A binder for this site on acyl-CoA thioesterase faces a mixed chemical problem. The surface is built largely from loops and strands, where charged side chains lie beside nonpolar groups and exposed backbone. Covering it means displacing water, so the binder must fit the surface while offering new partners to the polar groups it buries.

The target sequence is: MAERDTAALEGFPVQLTLPVRWGDMDAFAHVNNTVYFQYFESARIAYFERMGIIEGTPSGAGPILASTQCRFRAPVTYPDTVTVGARIPEVGDDRFRMEYAVWSERLATVAAKGEGVVVSFDYASGSKIPLPEAWRAAIAEIESSQLTG

The starting binder is an antibody Fv: VH: DVQLQESGPSLVKPSQTLSLTCSVTGDSITSGYWSWIRKFPGNRLEYMGYVYRDGGTNYNPSLKSRISITRDTSKNQYYLDLNSVTTEDTATYYCANLNYGYWGQGTLVTVSA VL: DIVLTQSPATLSVTPGNSVSLSCRASQSIMESLHWYQQKSHESPRLLIKAADERASGIPSRFSGSGSGTDFTLSINSVETEDFGMYFCQQFYSLPYTFGGGTKLEIK

This is the structural model for those sequences.
């Protein structure tokens, strides 16, 4: 017996559902490649909101995106709805790596995958710093969750 | 659990309209893309077209003047009409939602005088 | 229309051995390719989504790879239930198209 396969975003504790806009498409009638990075950004910010760091920290520490990349698997088109997953599979001394997935309702598949490196930064000193312990604890709690979104 | 079942005549005369029904249970046809595909003798598969949520359709250009795909959401059914058939339209016809992997069992339609 | 060319047309294998099936697209389709299995008198069964993602319930001996124009379905340690037809299908642009198929048969 067949059923809908929705397991593709399992393991992504933060998920954000967004409509595909007509204006997101370029002259080739597919969502422009640059829009996928906006999808990643929205999911990243949603993750940071759950960590409690969107406004920066009282000590002047904040996250800086050091790099990001996208693997384009299938073209997304209007009309559609995407669900963007974000997770943090690796935490280093002064950084962590995020992974993203863009699931398309129309295609019933992950149409794009991405990742980014986020560095903890002290804006007052202008230097990288070790990840705040509050950030580590928040990430550990979010990633240990059985629930997504 | 999602099930798709084709129904309709197994024999159609040339120049007539081939009409098939796909009955869907376990999911609503108001969501997703609901397609017709046919398999010719010799194992060649051809995508015919789909119907999508507000009734929008897309047809294979090779069939565009002859094909119509419609639906009745109250019955959770969608339909294929293929006009002016010839013996070249003899095939096994499937209803499907390709991206989720839902397929009906297929129905052989023979076009002969 | 995007043409998908599958090779070989027929592949004979002894159960327990591994095989690779090829699908080549006439233009780049990114990873927008599905693989199906169809056994005699059955409907097609979705095996691999988007070049490399196993569909739900598909054994791990099936895997897919490729991007652009060249795609491969690999079956590690073929089992007797694996014999049948295998089709690739592109969903990059309409109309969607299928390859001509590879018949996997017992040697």

All structures and binding outcomes described here are computed rather than measured. Residues are numbered sequentially along each chain, not by an antibody convention. Each candidate is made from, and compared with, the working design, meaning the best one so far.

## Candidate 1: heavy-chain S28L

Heavy-chain S28, in CDR-H1, only grazes target R4. Compared with the working design, S28L is predicted to preserve affinity. The leucine merely brushes target M1, so it probably buries too little surface to matter. The change is not kept.

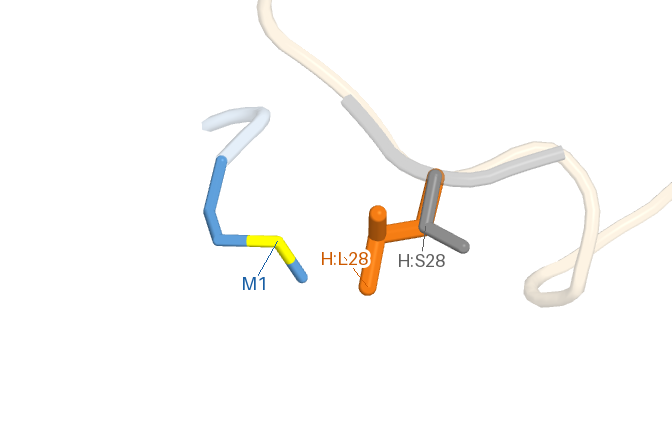
Heavy-chain S28L is shown near target M1, with the old side chain gray, the new one orange and target residues blue. Dashes in these pictures mark polar contacts in a single prediction; the discussion ignores those that don't recur across predictions.

## Candidate 2: heavy-chain N99W

Heavy-chain N99, in CDR-H3, hydrogen-bonds to the backbone of target R106 and rests against target L107 and A108. In the prediction, the N99W form performs far worse than the working design. No reliable bound arrangement emerges, so the reason must be inferred: the bulky indole may neither fit nor reproduce the amide's hydrogen bond. Asparagine stays.

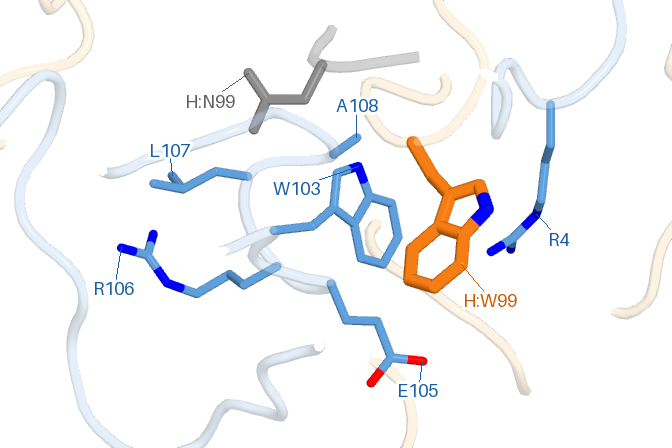
Heavy-chain N99W is laid onto the earlier design's pose, near target R106, L107 and A108.

## Candidate 3: light-chain E53T

Light-chain E53, in CDR-L2, forms a salt bridge with target R73 and a hydrogen bond with target T109. With E53T in place, the binder is expected to hold the target about equally well. Threonine gives up those interactions but hydrogen-bonds to target R73. Other light-chain carboxylates already pair with that arginine, which may make this charge dispensable. The working design is unchanged.

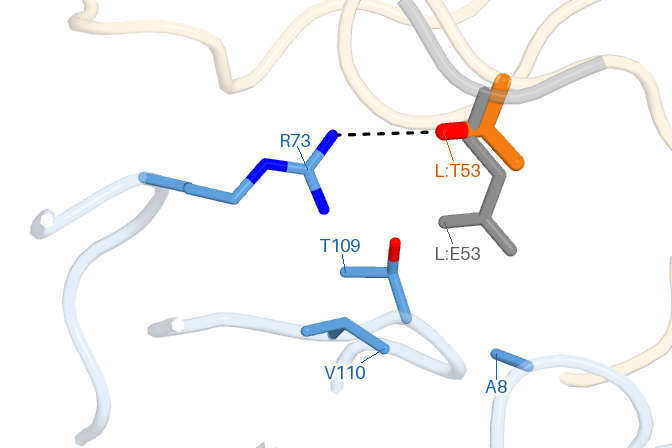
Light-chain E53T is shown with target R73, T109 and V110.

## Candidate 4: heavy-chain Y33W

Heavy-chain Y33, in CDR-H1, lies against target R106. According to the model, Y33W likely enhances binding. Tryptophan keeps that contact and also reaches target D80 and E105, suggesting that its larger ring usefully covers more of these loops. This candidate becomes the working design.

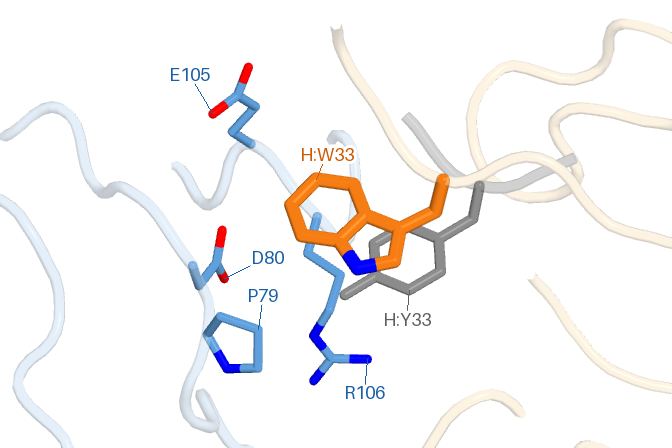
Heavy-chain Y33W is shown with target D80, E105 and R106.

## Candidate 5: light-chain A50V

Light-chain A50, in CDR-L2, touches target T109. Incorporating A50V is predicted to leave affinity much as it is. Valine contacts target R73 as well as T109, but the hydrogen bond from light-chain E53 to target T109 disappears. The gain and loss may cancel, and alanine is retained.

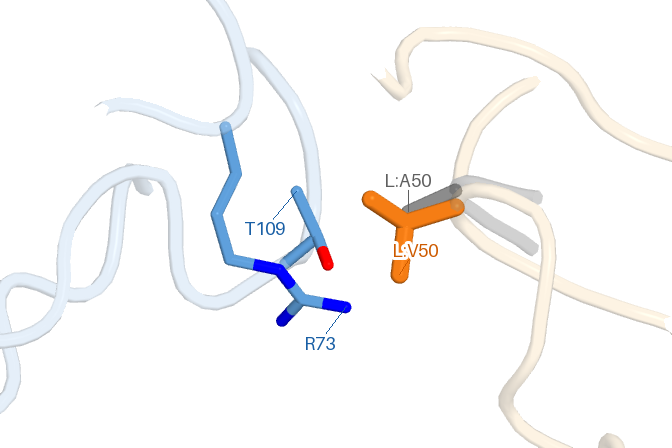
Light-chain A50V is shown with target R73 and T109.

## Candidate 6: light-chain E31N

Light-chain E31, in CDR-L1, forms salt bridges with target R71 and R73, and also meets the latter through packing and a hydrogen bond between backbones. The computed outcome of E31N is a loss in binding. Asparagine preserves the packing and the backbone bond but cannot form the salt bridges, which points to the negative charge as the useful feature. Glutamate stays.

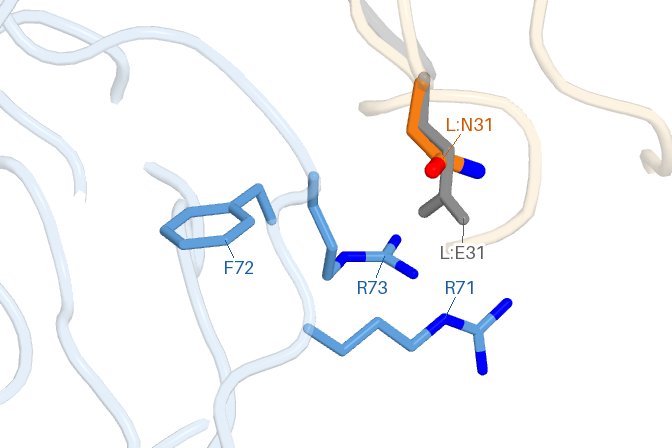
Light-chain E31N is shown with target R71, F72 and R73.

## Candidate 7: heavy-chain Y100K, light-chain E31D and Y92D

Heavy-chain Y100, in CDR-H3, contacts target R4, W103 and A108 and hydrogen-bonds to the backbone of target E105. Light-chain E31 pairs with target R71 and R73, while light-chain Y92, in CDR-L3, lies against target H30 and P75. Together, Y100K, E31D and Y92D are predicted to reduce affinity sharply.

The model cannot place this binder with confidence. Exchanging aromatic rings for charges could cost packing, and the shorter aspartate might reach the arginines poorly, but these effects cannot be separated. None of the changes is kept.

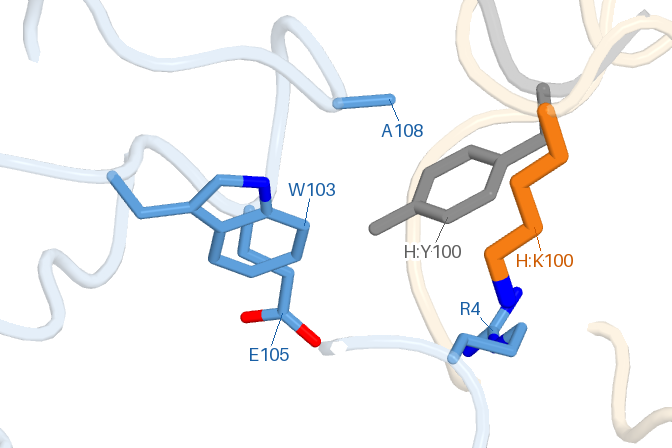
Heavy-chain Y100K is laid onto the earlier design's pose, among target R4, W103, E105 and A108.

## Candidate 8: heavy-chain Y100V, light-chain M30Q and D52R

Heavy-chain Y100 has the contacts just described. Light-chain M30, in CDR-L1, lies along target F72, R73 and A74, and light-chain D52, in CDR-L2, forms a salt bridge with target R73. The modelled form carrying Y100V, M30Q and D52R performs worse than the working design.

Valine retains only target R4, glutamine retains only target R73, and the new arginine scarcely meets R73, whose charge it shares. Each position gives something up, so no single change can be blamed. All are set aside.

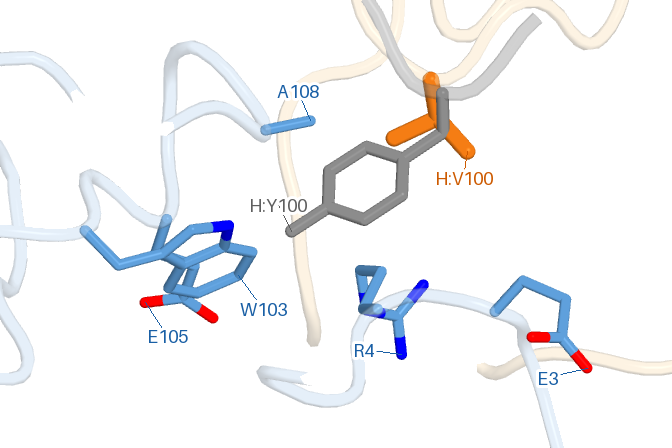
Heavy-chain Y100V is shown with target R4, W103, E105 and A108.

## Candidate 9: heavy-chain S31W

Heavy-chain S31, in CDR-H1, hydrogen-bonds to target R4. With S31W in place, predicted binding is about the same. Tryptophan loses the hydrogen bond and settles against target M1, apparently an even exchange. Serine is retained.

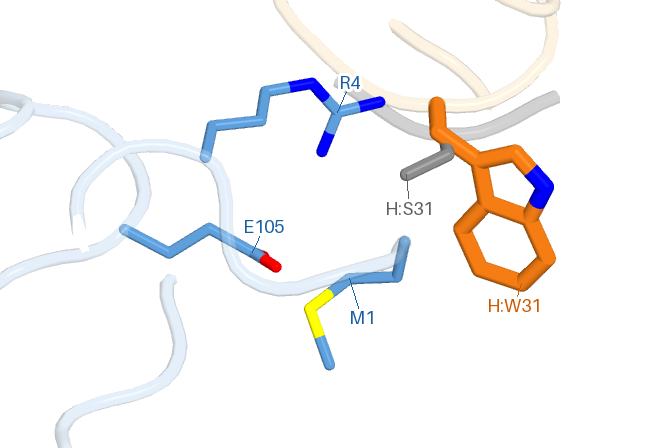
Heavy-chain S31W is shown with target M1, R4 and E105.

## Candidate 10: light-chain K49V

Light-chain K49, a framework residue, hydrogen-bonds to the backbone of target A108. The model suggests that K49V has little effect on binding. Valine only skims target A108 and T109, and light-chain A50 and E53 lose their contacts with T109 as well. The contacts do not explain why these losses are tolerated. Lysine remains.

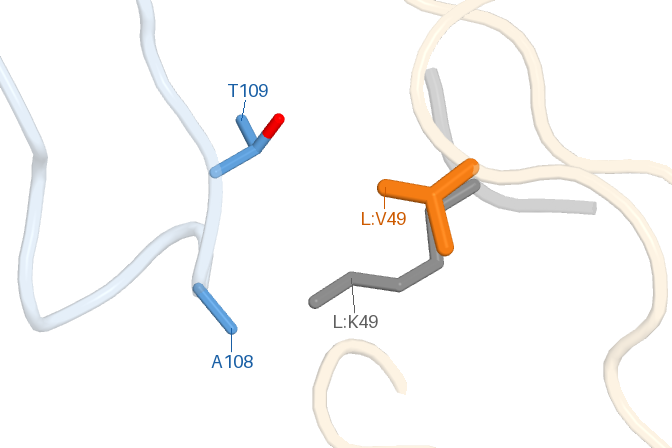
Light-chain K49V is shown with target A108 and T109.

## Candidate 11: light-chain F91Y

Light-chain F91, in CDR-L3, sits against target A74 and L107. Incorporating F91Y is expected to reduce affinity. Tyrosine keeps the contact with L107 but loses A74. Its hydroxyl is probably a poor match for these nonpolar neighbours and may shift the ring. Phenylalanine stays.

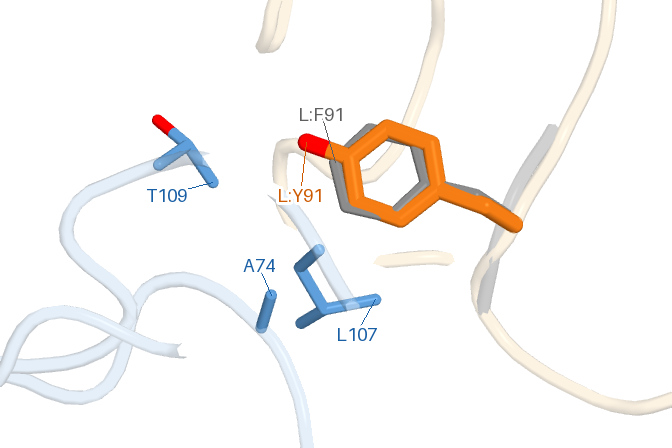
Light-chain F91Y is shown with target A74, L107 and T109.

## Candidate 12: heavy-chain I29V, light-chain M30L and S32A

Heavy-chain I29, in CDR-H1, makes no consistent target contact. In CDR-L1, light-chain M30 lies along target F72, R73 and A74, while light-chain S32 lightly touches target R73, A74 and P75. The predicted outcome of combining I29V, M30L and S32A is an improvement in binding.

Valine likewise lacks a steady contact, and leucine keeps target F72 and R73. Alanine fits against target A74, and its backbone hydrogen-bonds to that of target R73. A small nonpolar side chain may help the loop sit closer, although no change is tested alone. All three enter the working design.

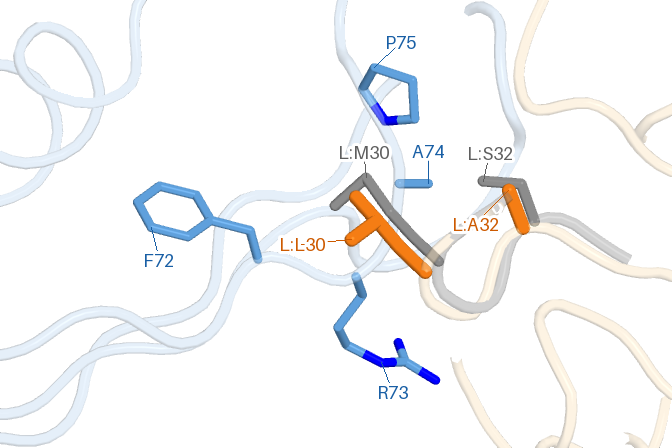
Light-chain M30L and S32A are shown with target F72, R73, A74 and P75.

## Candidate 13: heavy-chain Y52F and N99S, light-chain A32V

Heavy-chain Y52, in CDR-H2, rests on target P79. Heavy-chain N99 bonds to the backbone of target R106 and touches target L107, while light-chain A32 meets target R73 and A74. Together, Y52F, N99S and A32V are predicted to weaken binding greatly.

Phenylalanine keeps target P79, serine keeps the hydrogen bond but loses target L107, and valine keeps target A74 but loses the backbone bond to R73. Elsewhere, heavy-chain Y100 loses its bond to target E105, and light-chain A50 loses target R73 and T109. New hydrogen bonds, from heavy-chain R53 to target T81 and from the light-chain F91 backbone to target R106, apparently do not compensate. Such scattered effects suggest a shifted interface without identifying the cause. The changes are discarded.

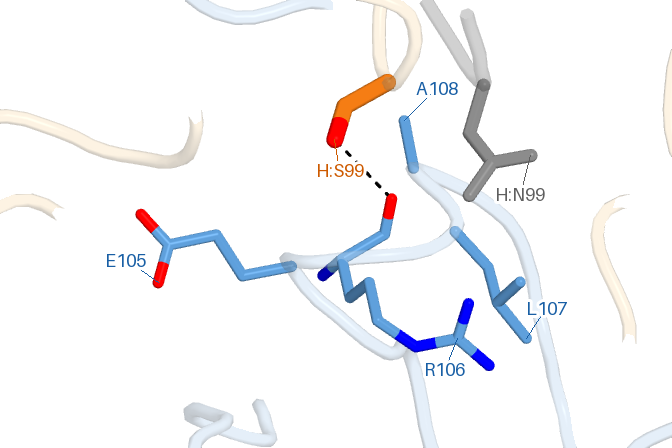
Heavy-chain N99S is shown with target R106, L107 and A108.

## Candidate 14: heavy-chain W33E

Heavy-chain W33 now lies against target E105 and R106. In the prediction, the W33E form performs better than the working design. Glutamate forms a salt bridge with target R106. Heavy-chain Y50 gains a hydrogen bond to that arginine, and heavy-chain Y52 packs against it while bonding to the backbone of target P79. Meanwhile, light-chain F91 loses contact with target T109, and light-chain Y96 loses a hydrogen bond to target R106.

Tryptophan may have improved on tyrosine through broader coverage, but charge pairing, with room for neighbouring side chains to engage, seems more useful still. The change is kept.

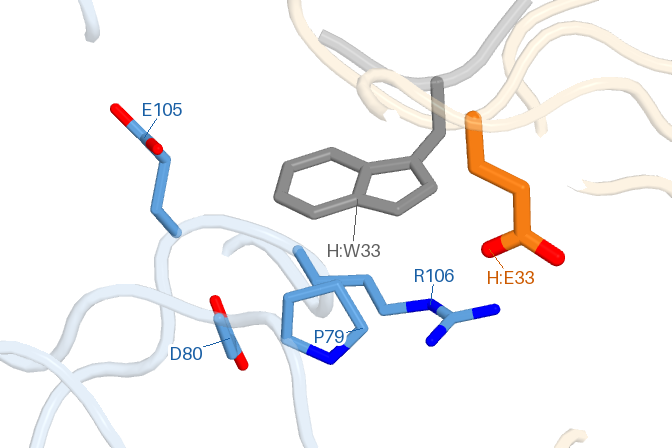
Heavy-chain W33E is shown with target P79, D80, E105 and R106.

## What the predictions favor

The best design overall is candidate 14, which is predicted to bind far better than the start and differs from it by heavy-chain I29V and Y33E and light-chain M30L and S32A. Its interface is modelled with confidence.

Its sequence is: VH: DVQLQESGPSLVKPSQTLSLTCSVTGDSVTSGEWSWIRKFPGNRLEYMGYVYRDGGTNYNPSLKSRISITRDTSKNQYYLDLNSVTTEDTATYYCANLNYGYWGQGTLVTVSA VL: DIVLTQSPATLSVTPGNSVSLSCRASQSILEALHWYQQKSHESPRLLIKAADERASGIPSRFSGSGSGTDFTLSINSVETEDFGMYFCQQFYSLPYTFGGGTKLEIK

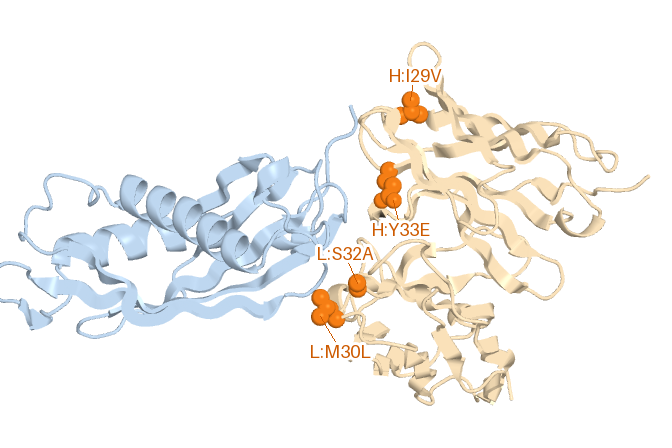
The whole final complex is shown with the target pale blue, the binder pale orange and the side chains that differ from the start as orange spheres.

The predictions favor carboxylates facing the target's arginines, most clearly heavy-chain E33 at target R106 and light-chain E31 at target R71 and R73. Heavy-chain D27 and light-chain D52 also pair with target R4 and R73, respectively, though neither is tested alone. Placement matters, since light-chain E53 can lose its charge with little effect.

They also favor a nonpolar ring at light-chain 91, against target A74 and L107, and a compact hydrogen-bonding asparagine at heavy-chain 99. Less directly, the combined changes support tyrosine at heavy-chain 100, a nonpolar side chain at light-chain 30 and a small one at light-chain 32.

Extra bulk at heavy-chain 28 or 31 or light-chain 50 brings no predicted gain. The changes to avoid are neutralizing light-chain E31, adding a hydroxyl to light-chain F91 and putting a large ring at heavy-chain 99.